Designing a small binder for an Acidipila rosea outer membrane protein

A tryptophan closes the chain of the target, an outer membrane protein with a beta-barrel domain from Acidipila rosea. It lies in a site made of barrel strands, loops and a greasy helical stretch near the start of the chain. All structures and binding effects here are computed by a prediction model, not measured in a laboratory.

The target reads: MFDNTFLKRLSYFLLLLPFALTTMNASAAQPTSSAPANRWLFDVGAGGAIPAGGTSSYVHPGFNITAGGGYRLSGSLSVWLDVGLAINGMTQIVLQREQQPLGHFFFPTFAVDPTYSFAPHGRWRSYVSGGAGMSVKEVAFSQPSSPYHYTFGDHALVQASKSSLQPMVDFGGGIGYHLHSQGRTSMFLESRYMRLFTPAGQFPGFEVSGTNLIPLTLGVRW

The starting binder, a helical protein of 91 residues, reads: SELAELLEELLFGDDDPDVVAPRVMKAIYKIDKANGDPDGILRIGLQAYLYPIATSADDDVSEDDFREFFRDVFGDDFDFDEFMRILRGDD

The two are predicted to dock like this:
């Protein structure tokens, strides 16, 4: 069960961990100028999470944050561990059916994503990616602490929640832009299609076919 | 190390995450600055750009909010104007 404090801690942790790991790696690296190129890759990002297919009937568009670590296997191939959290509000149909004033879906995800990068064109580079993993889908109903609603924050008090572990697959791609011609740091814009496979009977009325989300993410990679 | 302890406190500790997260950022910045990594300022700055979005009870985050946050966490040594120039001003 997730509460606002835990989600806040997790959000901070996901945001900061790749920076911390990069800094620790730099401190451990030998300072010789002839050292081999670092093959470790990191990213963080944030953006929207758009429901697709049948999911759009019970889930509003929401917010996502992501963090990842990867290892460059060759000039074109890398393998990433991608961790994400999507937060989406419930539609009125679901809220009225469940007789709740507020509700959210939380989609923490953990995936291994092979990534193929196409040949660079100036500072630009594009890529495709896809893989598989797990999600802990959580359905949370809440009551506002005031007459106003937020999707996230102090104005909603969680009253009840239920979670389930779901296998997932994803695929997508994006474009990156290097901030410095000689640096490793790039910004990226990425879109993925995520399919979460809901076990039968986990969330009656919600989960006939599972969950389909399209994260659209803007972030930094280095 | 101090950074590892702060990360553990951030995720599993009892302290207010709004207090612990700036300490983590400051520890990262201190180590990155000591390493002389030319990309480190950008990584810390972009990390701090995402912080208000992840923690805000408020839908809007202004440039002045970012500037104040950077000053409070990283001190006057962080060149916020250079960071914003890089973020906005691709030639």
């Amino acid at each position: 069960m997730f509460d606002n404090t835990f989600l806040k801690r997790l959000s901070y942790f996901l945001l900061l961990l790749p920076f911390a790991l990069t800094t620790m790696n730099a401190s451990a690296a030998q300072p010789t100028s002839s050292a081999p190129a670092n093959r470790w890759l990191f990213d963080v990002g944030a953006g929207g999470a758009i429901p697709a297919g049948g999911t759009s009937s019970y889930v509003h568009p929401g917010f996502n944050i992501t963090a990842g670590g990867g290892y460059r296997l060759s000039g074109s191939l890398s393998v990433w561990l991608d961790v994400g959290l999507a937060i989406n509000g419930m539609t009125q149909i679901v809220l009225q059916r469940e007789q709740q004033p507020l509700g959210h879906f939380f989609f923490p995800t953990f995936a291994v994503d092979p990534t193929y990068s196409f040949a660079p064109h100036g500072r630009w580079r594009s890529y495709v990616s896809g893989g598989a993993g797990m999600s802990v889908k959580e359905v949370a109903f809440s009551q506002p602490s005031s007459p106003y609603h937020y999707t996230f924050g102090d104005h909603a008090l969680v009253q009840a929640s239920k979670s389930s572990l779901q296998p997932m697959v994803d695929f997508g791609g994006g474009i990156g832009y290097h901030l410095h011609s000689q640096g490793r740091t790039s910004m990226f814009l990425e879109s993925r299609y995520m399919r979460l496979f809901t076990p039968a009977g986990q969330f009656p009325g919600f989960e006939v076919s599972g969950t389909n989300l399209i994260p659209l993410t803007l972030g930094v990679r280095w | 190390s101090e950074l590892a302890e702060l990360l553990e406190e951030l995720l599993f500790g009892d302290d207010d995450p709004d207090v612990v997260a700036p300490r983590v950022m400051k520890a990262i910045y201190k180590i990155d600055k000591a390493n002389g990594d030319p990309d480190g300022i950008l990584r810390i700055g972009l990390q701090a750009y995402l912080y208000p979005i992840a923690t805000s009870a408020d839908d809007d985050v202004s440039e002045d909010d970012f500037r104040e946050f950077f000053r409070d966490v990283f001190g006057d040594d962080f060149d916020f104007d250079e960071f914003m120039r890089i973020l906005r001003g691709d030639d």

The binder's Arg43, in its third helix, rests against the target's Phe19, Thr22 and Trp222. In which direction does p.Arg43Trp push predicted binding? Downward. The model no longer places the binder with confidence. A rigid double ring may fit poorly where a slender, flexible chain lay.

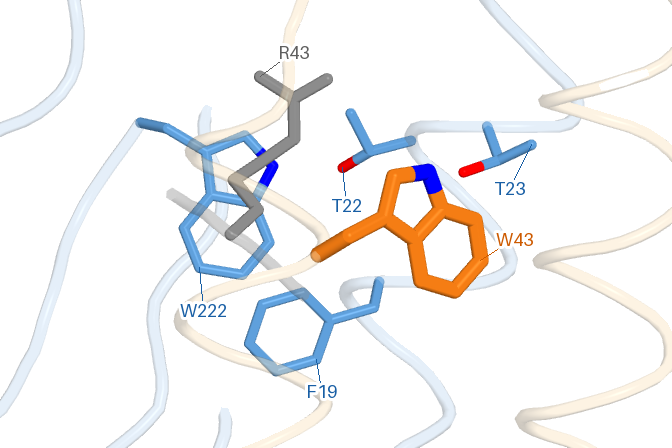
The change p.Arg43Trp near the target's Phe19, Thr22 and Trp222, with the old side chain gray, the new one orange and target residues blue. Only one of the repeated predictions is pictured each time, with dashes for its possible hydrogen bonds; some don't hold up in repeat predictions, and the text doesn't count them.

In the binder, Pro17 of the second helix touches the target's Lys8, Arg9 and Tyr12, while Leu50 of the third touches the target's Val44. Is modelled binding up, down or flat after p.Pro17Ser and p.Leu50Lys? Down, with no reliable placement. Both trade nonpolar packing for polarity, so either could be responsible.

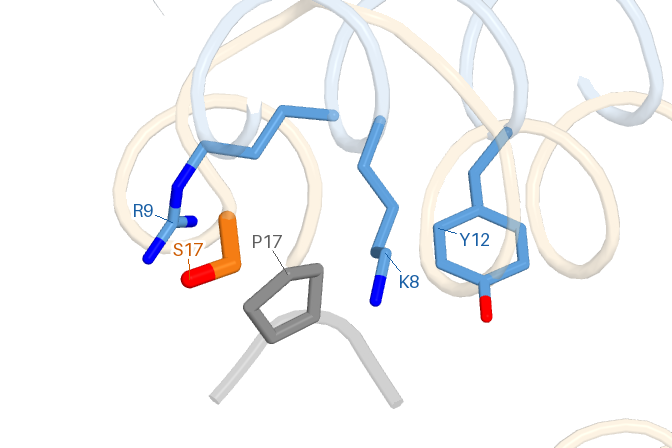
The change p.Pro17Ser beside the target's Lys8, Arg9 and Tyr12.

The binder's Leu46, in the third helix, meets the target's Val220 on a strand. What does p.Leu46Tyr do to predicted binding? It weakens it, and the docking becomes uncertain. This nonpolar spot may lack room for a ring tipped with a hydroxyl.

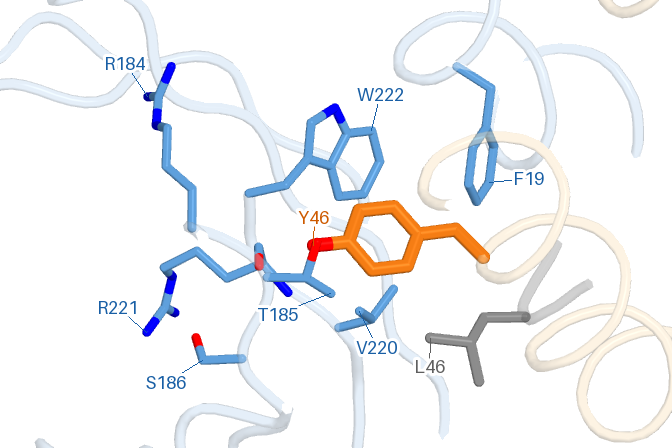
The change p.Leu46Tyr near the target's Phe19, Val220 and Trp222.

The binder's loop residue Gly13 makes a backbone hydrogen bond to the target's Arg9. In the second helix, Asp18 forms a salt bridge with the target's Lys8 and a hydrogen bond to its Tyr12. Following p.Gly13Trp and p.Asp18Met, how does the variant compare with the best design so far? It is predicted to bind worse, with no settled position. Methionine cannot form the salt bridge, and tryptophan may strain the loop, but their effects cannot be separated.

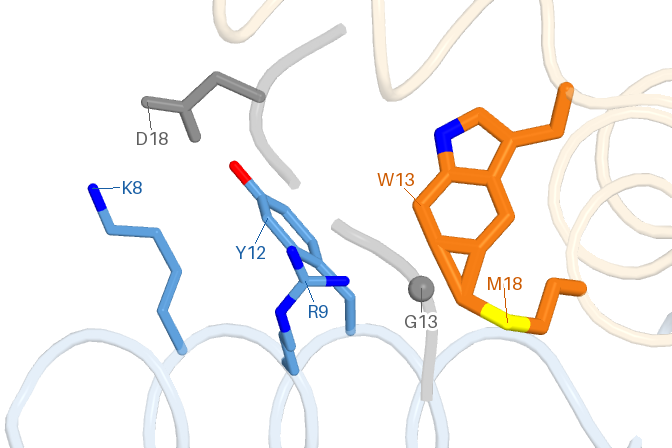
The changes p.Gly13Trp and p.Asp18Met by the target's Lys8, Arg9 and Tyr12.

Suppose p.Arg43Thr, at the binder position facing the target's Phe19, Thr22 and Trp222, is claimed to improve binding. Would you agree? The model disagrees: it predicts weaker binding and an uncertain complex. Since both a bulky ring and a short side chain fall behind, arginine's reach or charge probably matters.

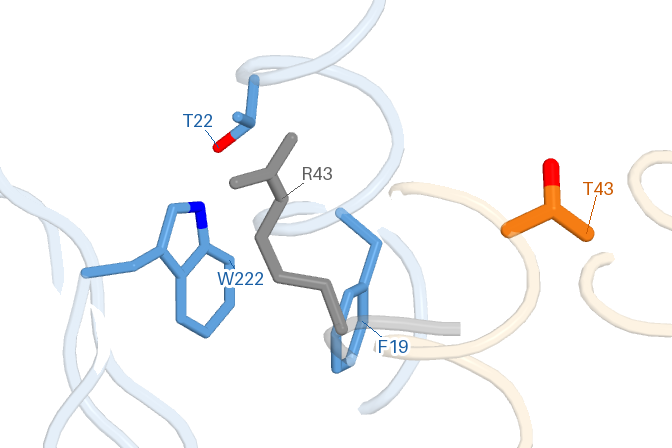
The change p.Arg43Thr near the target's Phe19, Thr22 and Trp222.

Asp59 lies in a binder loop, without steady target contact. Which way does p.Asp59Glu move predicted binding? Upward, and this variant becomes the best design so far. Glu59 makes no steady contact either. Elsewhere, the binder's Ile28 gains packing against the target's Thr23, and its Asn35 loses a hydrogen bond to the target's Ser27. These shifts do not clearly explain the gain.

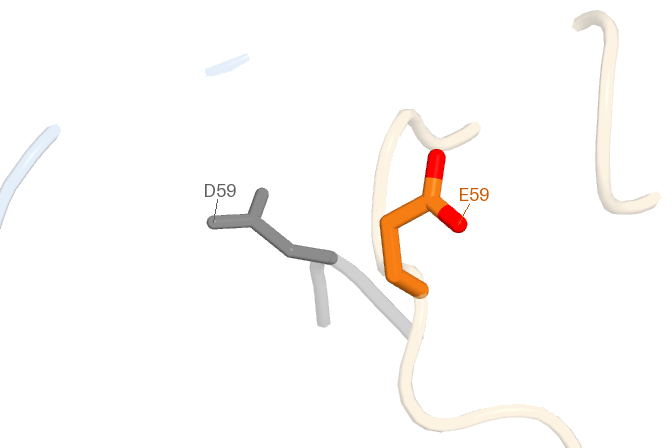
The change p.Asp59Glu, with no target residue close enough to be drawn.

Glu8, in the binder's first helix, also lacks a lasting target contact. Does computed binding rise, fall or hold after p.Glu8Phe? It falls sharply, and no dependable arrangement emerges. No direct contact of Glu8 accounts for this.

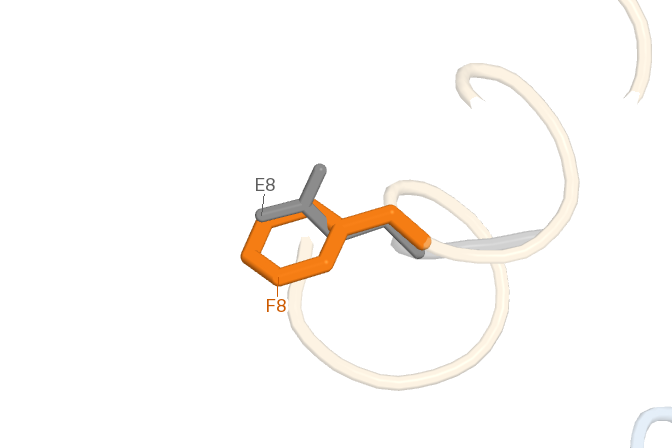
The change p.Glu8Phe, with no target residue within drawing range.

The binder's Arg43 now leans on the target's Thr22 and Trp222, while Ile53 in the same helix has no steady partner on the target. What consequence do p.Arg43Met and p.Ile53Leu have? Predicted binding becomes much weaker and the placement doubtful. Methionine is long but lacks arginine's charged tip, a plausible cause that this pair does not isolate.

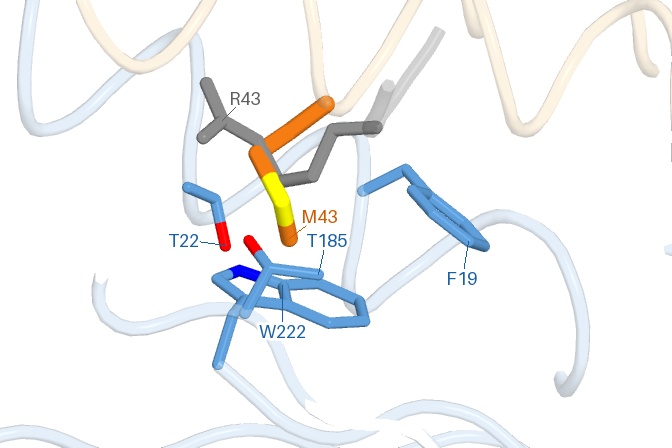
The change p.Arg43Met near the target's Phe19, Thr22, Thr185 and Trp222.

Ile28, in the binder's second helix, sits against the target's Phe19, Ala20 and Thr23, and Arg43 still meets the target's Thr22 and Trp222. With p.Ile28Leu and p.Arg43Gln, how does the variant compare with the best design so far? It is expected to bind far worse, and the model cannot dock it reliably. Leucine's different branching or glutamine's shorter, neutral chain could each disturb the fit.

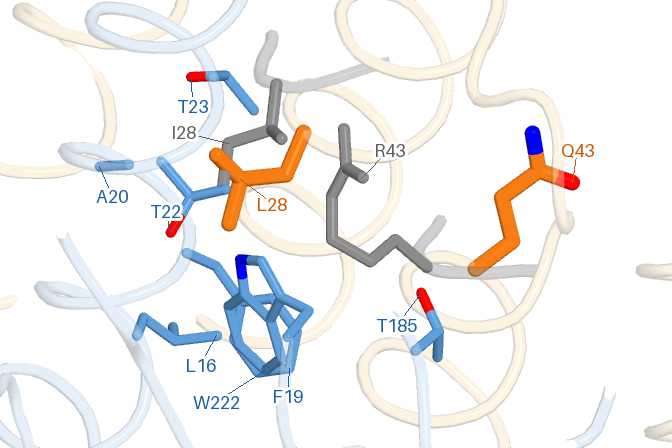
The changes p.Ile28Leu and p.Arg43Gln near the target's Phe19, Ala20, Thr23 and Trp222.

In the binder's first helix, Glu9 hydrogen-bonds through its backbone to the target's Arg9, and Phe12 has no steady target contact. Is a variant with p.Glu9Arg and p.Phe12Glu the better binder? No, it is predicted to be much worse, with its position unresolved. The new arginine may repel the target's Arg9, or losing the phenylalanine may loosen the binder's own fold.

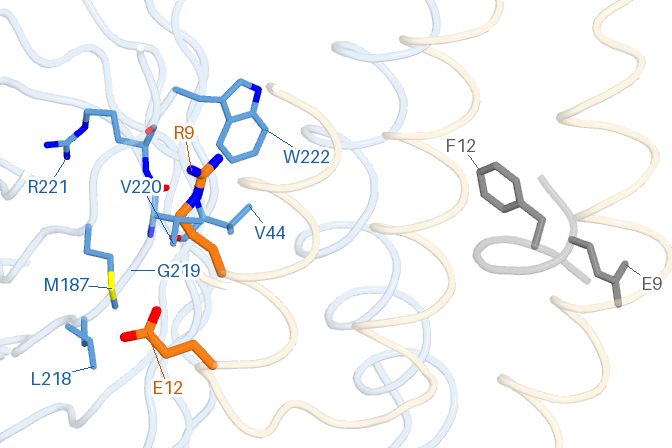
The changes p.Glu9Arg and p.Phe12Glu, drawn with target residues including Val44, Met187, Val220 and Trp222.

In the binder's third helix, Asp39 hydrogen-bonds to the target's His180, Thr185 and Arg184 backbone, while Gln47 lies against the target's Phe19. In which direction do p.Asp39Leu and p.Gln47Glu push predicted binding? Steeply downward, leaving no trustworthy complex. Leucine's side chain cannot make those bonds, and glutamate brings charge beside a greasy ring; either may hurt.

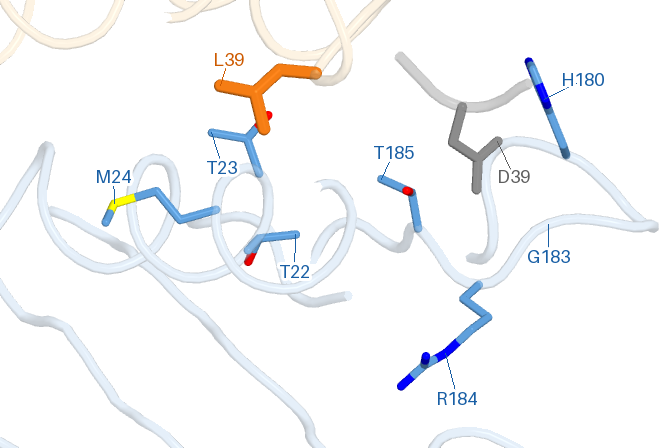
The change p.Asp39Leu by the target's His180, Arg184 and Thr185.

The binder's Asp32, in the second helix, makes a backbone hydrogen bond to the target's Thr23, and Leu46 touches the target's Val220. Is modelled binding up, down or flat after p.Asp32Asn and p.Leu46Ile? Up by a wide margin, and both changes are kept. Asn32 hydrogen-bonds to Thr23, and Ile46 reaches the target's Leu179 and Met187 as well as Val220.

Nearby, the binder's Ile44 now packs against the target's Phe19. Its Arg43 shifts from the target's Thr22 to Thr185, and its Asn35 regains the bond to the target's Ser27 while losing other contacts. Isoleucine's compact branching may suit the patch where tyrosine did poorly, and a neutral amide may suit the largely nonpolar target helix, but neither change can be credited alone.

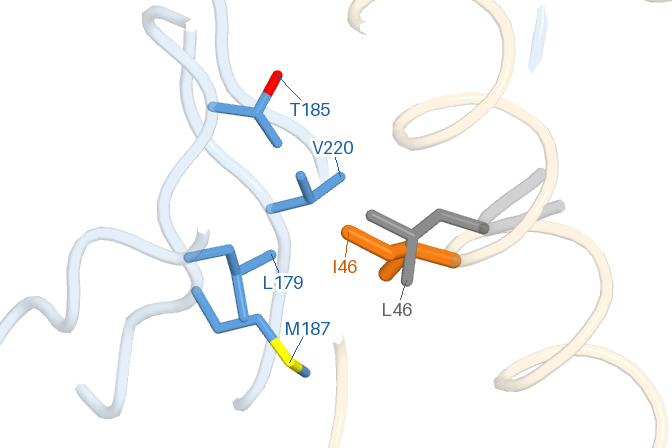
The change p.Leu46Ile among the target's Leu179, Met187 and Val220.

Pro52 and Ile53, in the binder's third helix, make no steady target contact. What do p.Pro52Lys and p.Ile53Leu do to predicted binding? They strengthen it, and both carry forward. Neither new residue holds a target contact, but the binder's Arg43 gains a hydrogen bond to the target's Thr185, while its Tyr51 loses one to the target's Tyr12. Both new residues favor helices more than the old ones, so the benefit may be indirect. It also suggests that Leu53 was not the main problem when paired with Met43.

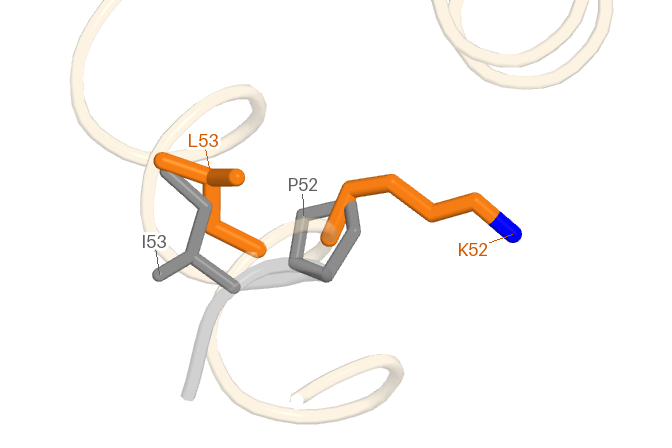
The changes p.Pro52Lys and p.Ile53Leu, with no target residue near enough to be drawn.

The binder's Ile28 now nestles against the target's Phe19 and Ala20. Following p.Ile28Ser, how does the variant compare with the best design so far? Its predicted binding is far weaker. Ser28 only grazes the target's Ala20 and Thr23. Some packing appears elsewhere, but the binder's Ile44 loses the target's Phe19, and Ile46 loses the target's Leu179. A small polar residue probably leaves a gap in this greasy contact.

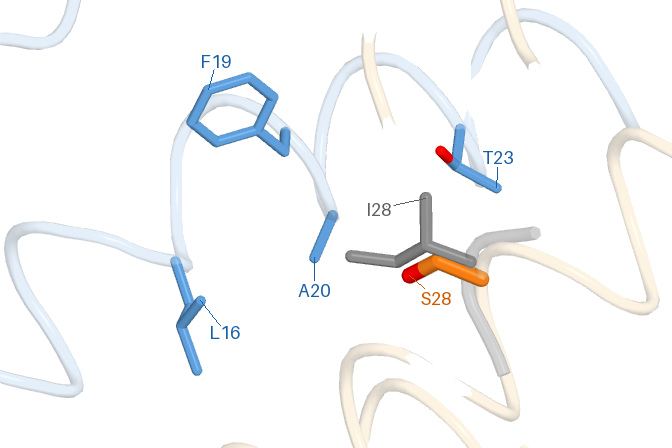
The change p.Ile28Ser facing the target's Leu16, Phe19, Ala20 and Thr23.

Leu3, in the binder's first helix, covers the target's Ala20 and Met24, and Ile44, in the third, touches the target's Phe19. Would you agree that p.Leu3Glu and p.Ile44Tyr make a better binder? The model predicts a much poorer one and cannot settle its position. Charge on a nonpolar surface or crowding at Phe19 could be to blame.

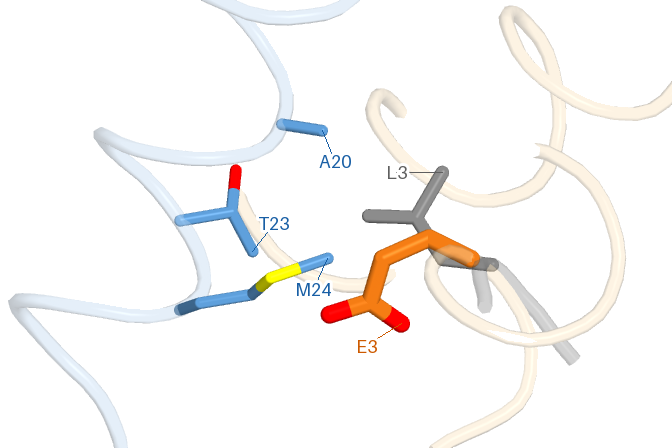
The change p.Leu3Glu near the target's Ala20, Thr23 and Met24.

The binder's Ile28 touches the target's Phe19 and Ala20, while Arg43 lies against the target's Phe19, Thr185 and Trp222 and hydrogen-bonds to Thr185. Which way do p.Ile28Leu and p.Arg43Ala move predicted binding? Far downward, with no convincing placement. Alanine offers neither arginine's reach nor its side-chain bonding, though Leu28, never tried alone, may contribute.

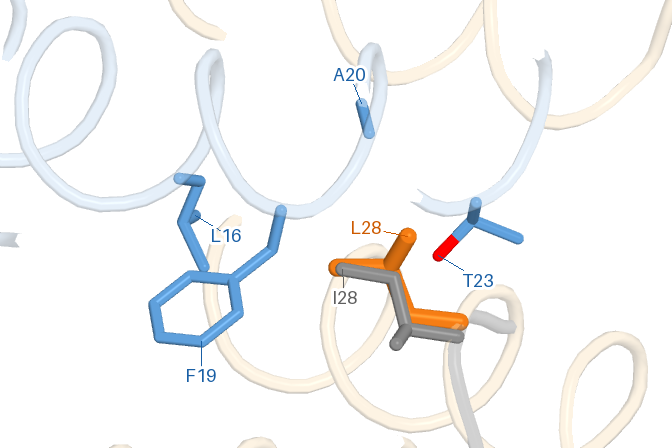
The change p.Ile28Leu facing the target's Leu16, Phe19, Ala20 and Thr23.

The best design overall carries p.Asp32Asn, p.Leu46Ile, p.Pro52Lys, p.Ile53Leu and p.Asp59Glu. It is predicted to bind far better than the starting binder, with a confidently modelled interface.

Its sequence reads: SELAELLEELLFGDDDPDVVAPRVMKAIYKINKANGDPDGILRIGIQAYLYKLATSADEDVSEDDFREFFRDVFGDDFDFDEFMRILRGDD

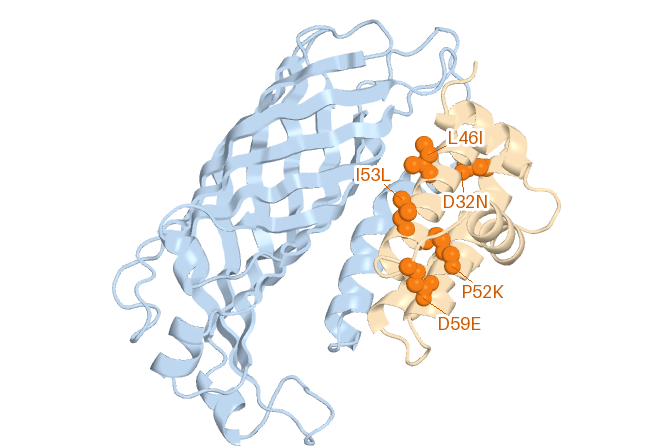
The whole final complex, with the target pale blue, the binder pale orange and the side chains that differ from the start as orange spheres.

The predictions favor nonpolar cover for the target's helix, supplied by the binder's Leu3, Leu7, Leu10, Leu11, Val24, Ile28 and Ile44, and a compact branched residue such as Ile46 against the target's Leu179, Met187 and Val220. They favor keeping the binder's Arg43 between the target's Phe19, Thr185 and Trp222, since every variant replacing it fares worse.

Polar binder residues line the edges of the modelled interface: Asp18 meets the target's Lys8 and Tyr12, Asn32 its Thr23, Asp39 its Arg184 and Thr185, and the backbone around Gly13 its Arg9. The predictions argue against serine at binder position 28, tyrosine at 46 and phenylalanine at 8 and, less certainly, against adding charge to greasy contacts or stripping away the polar anchors.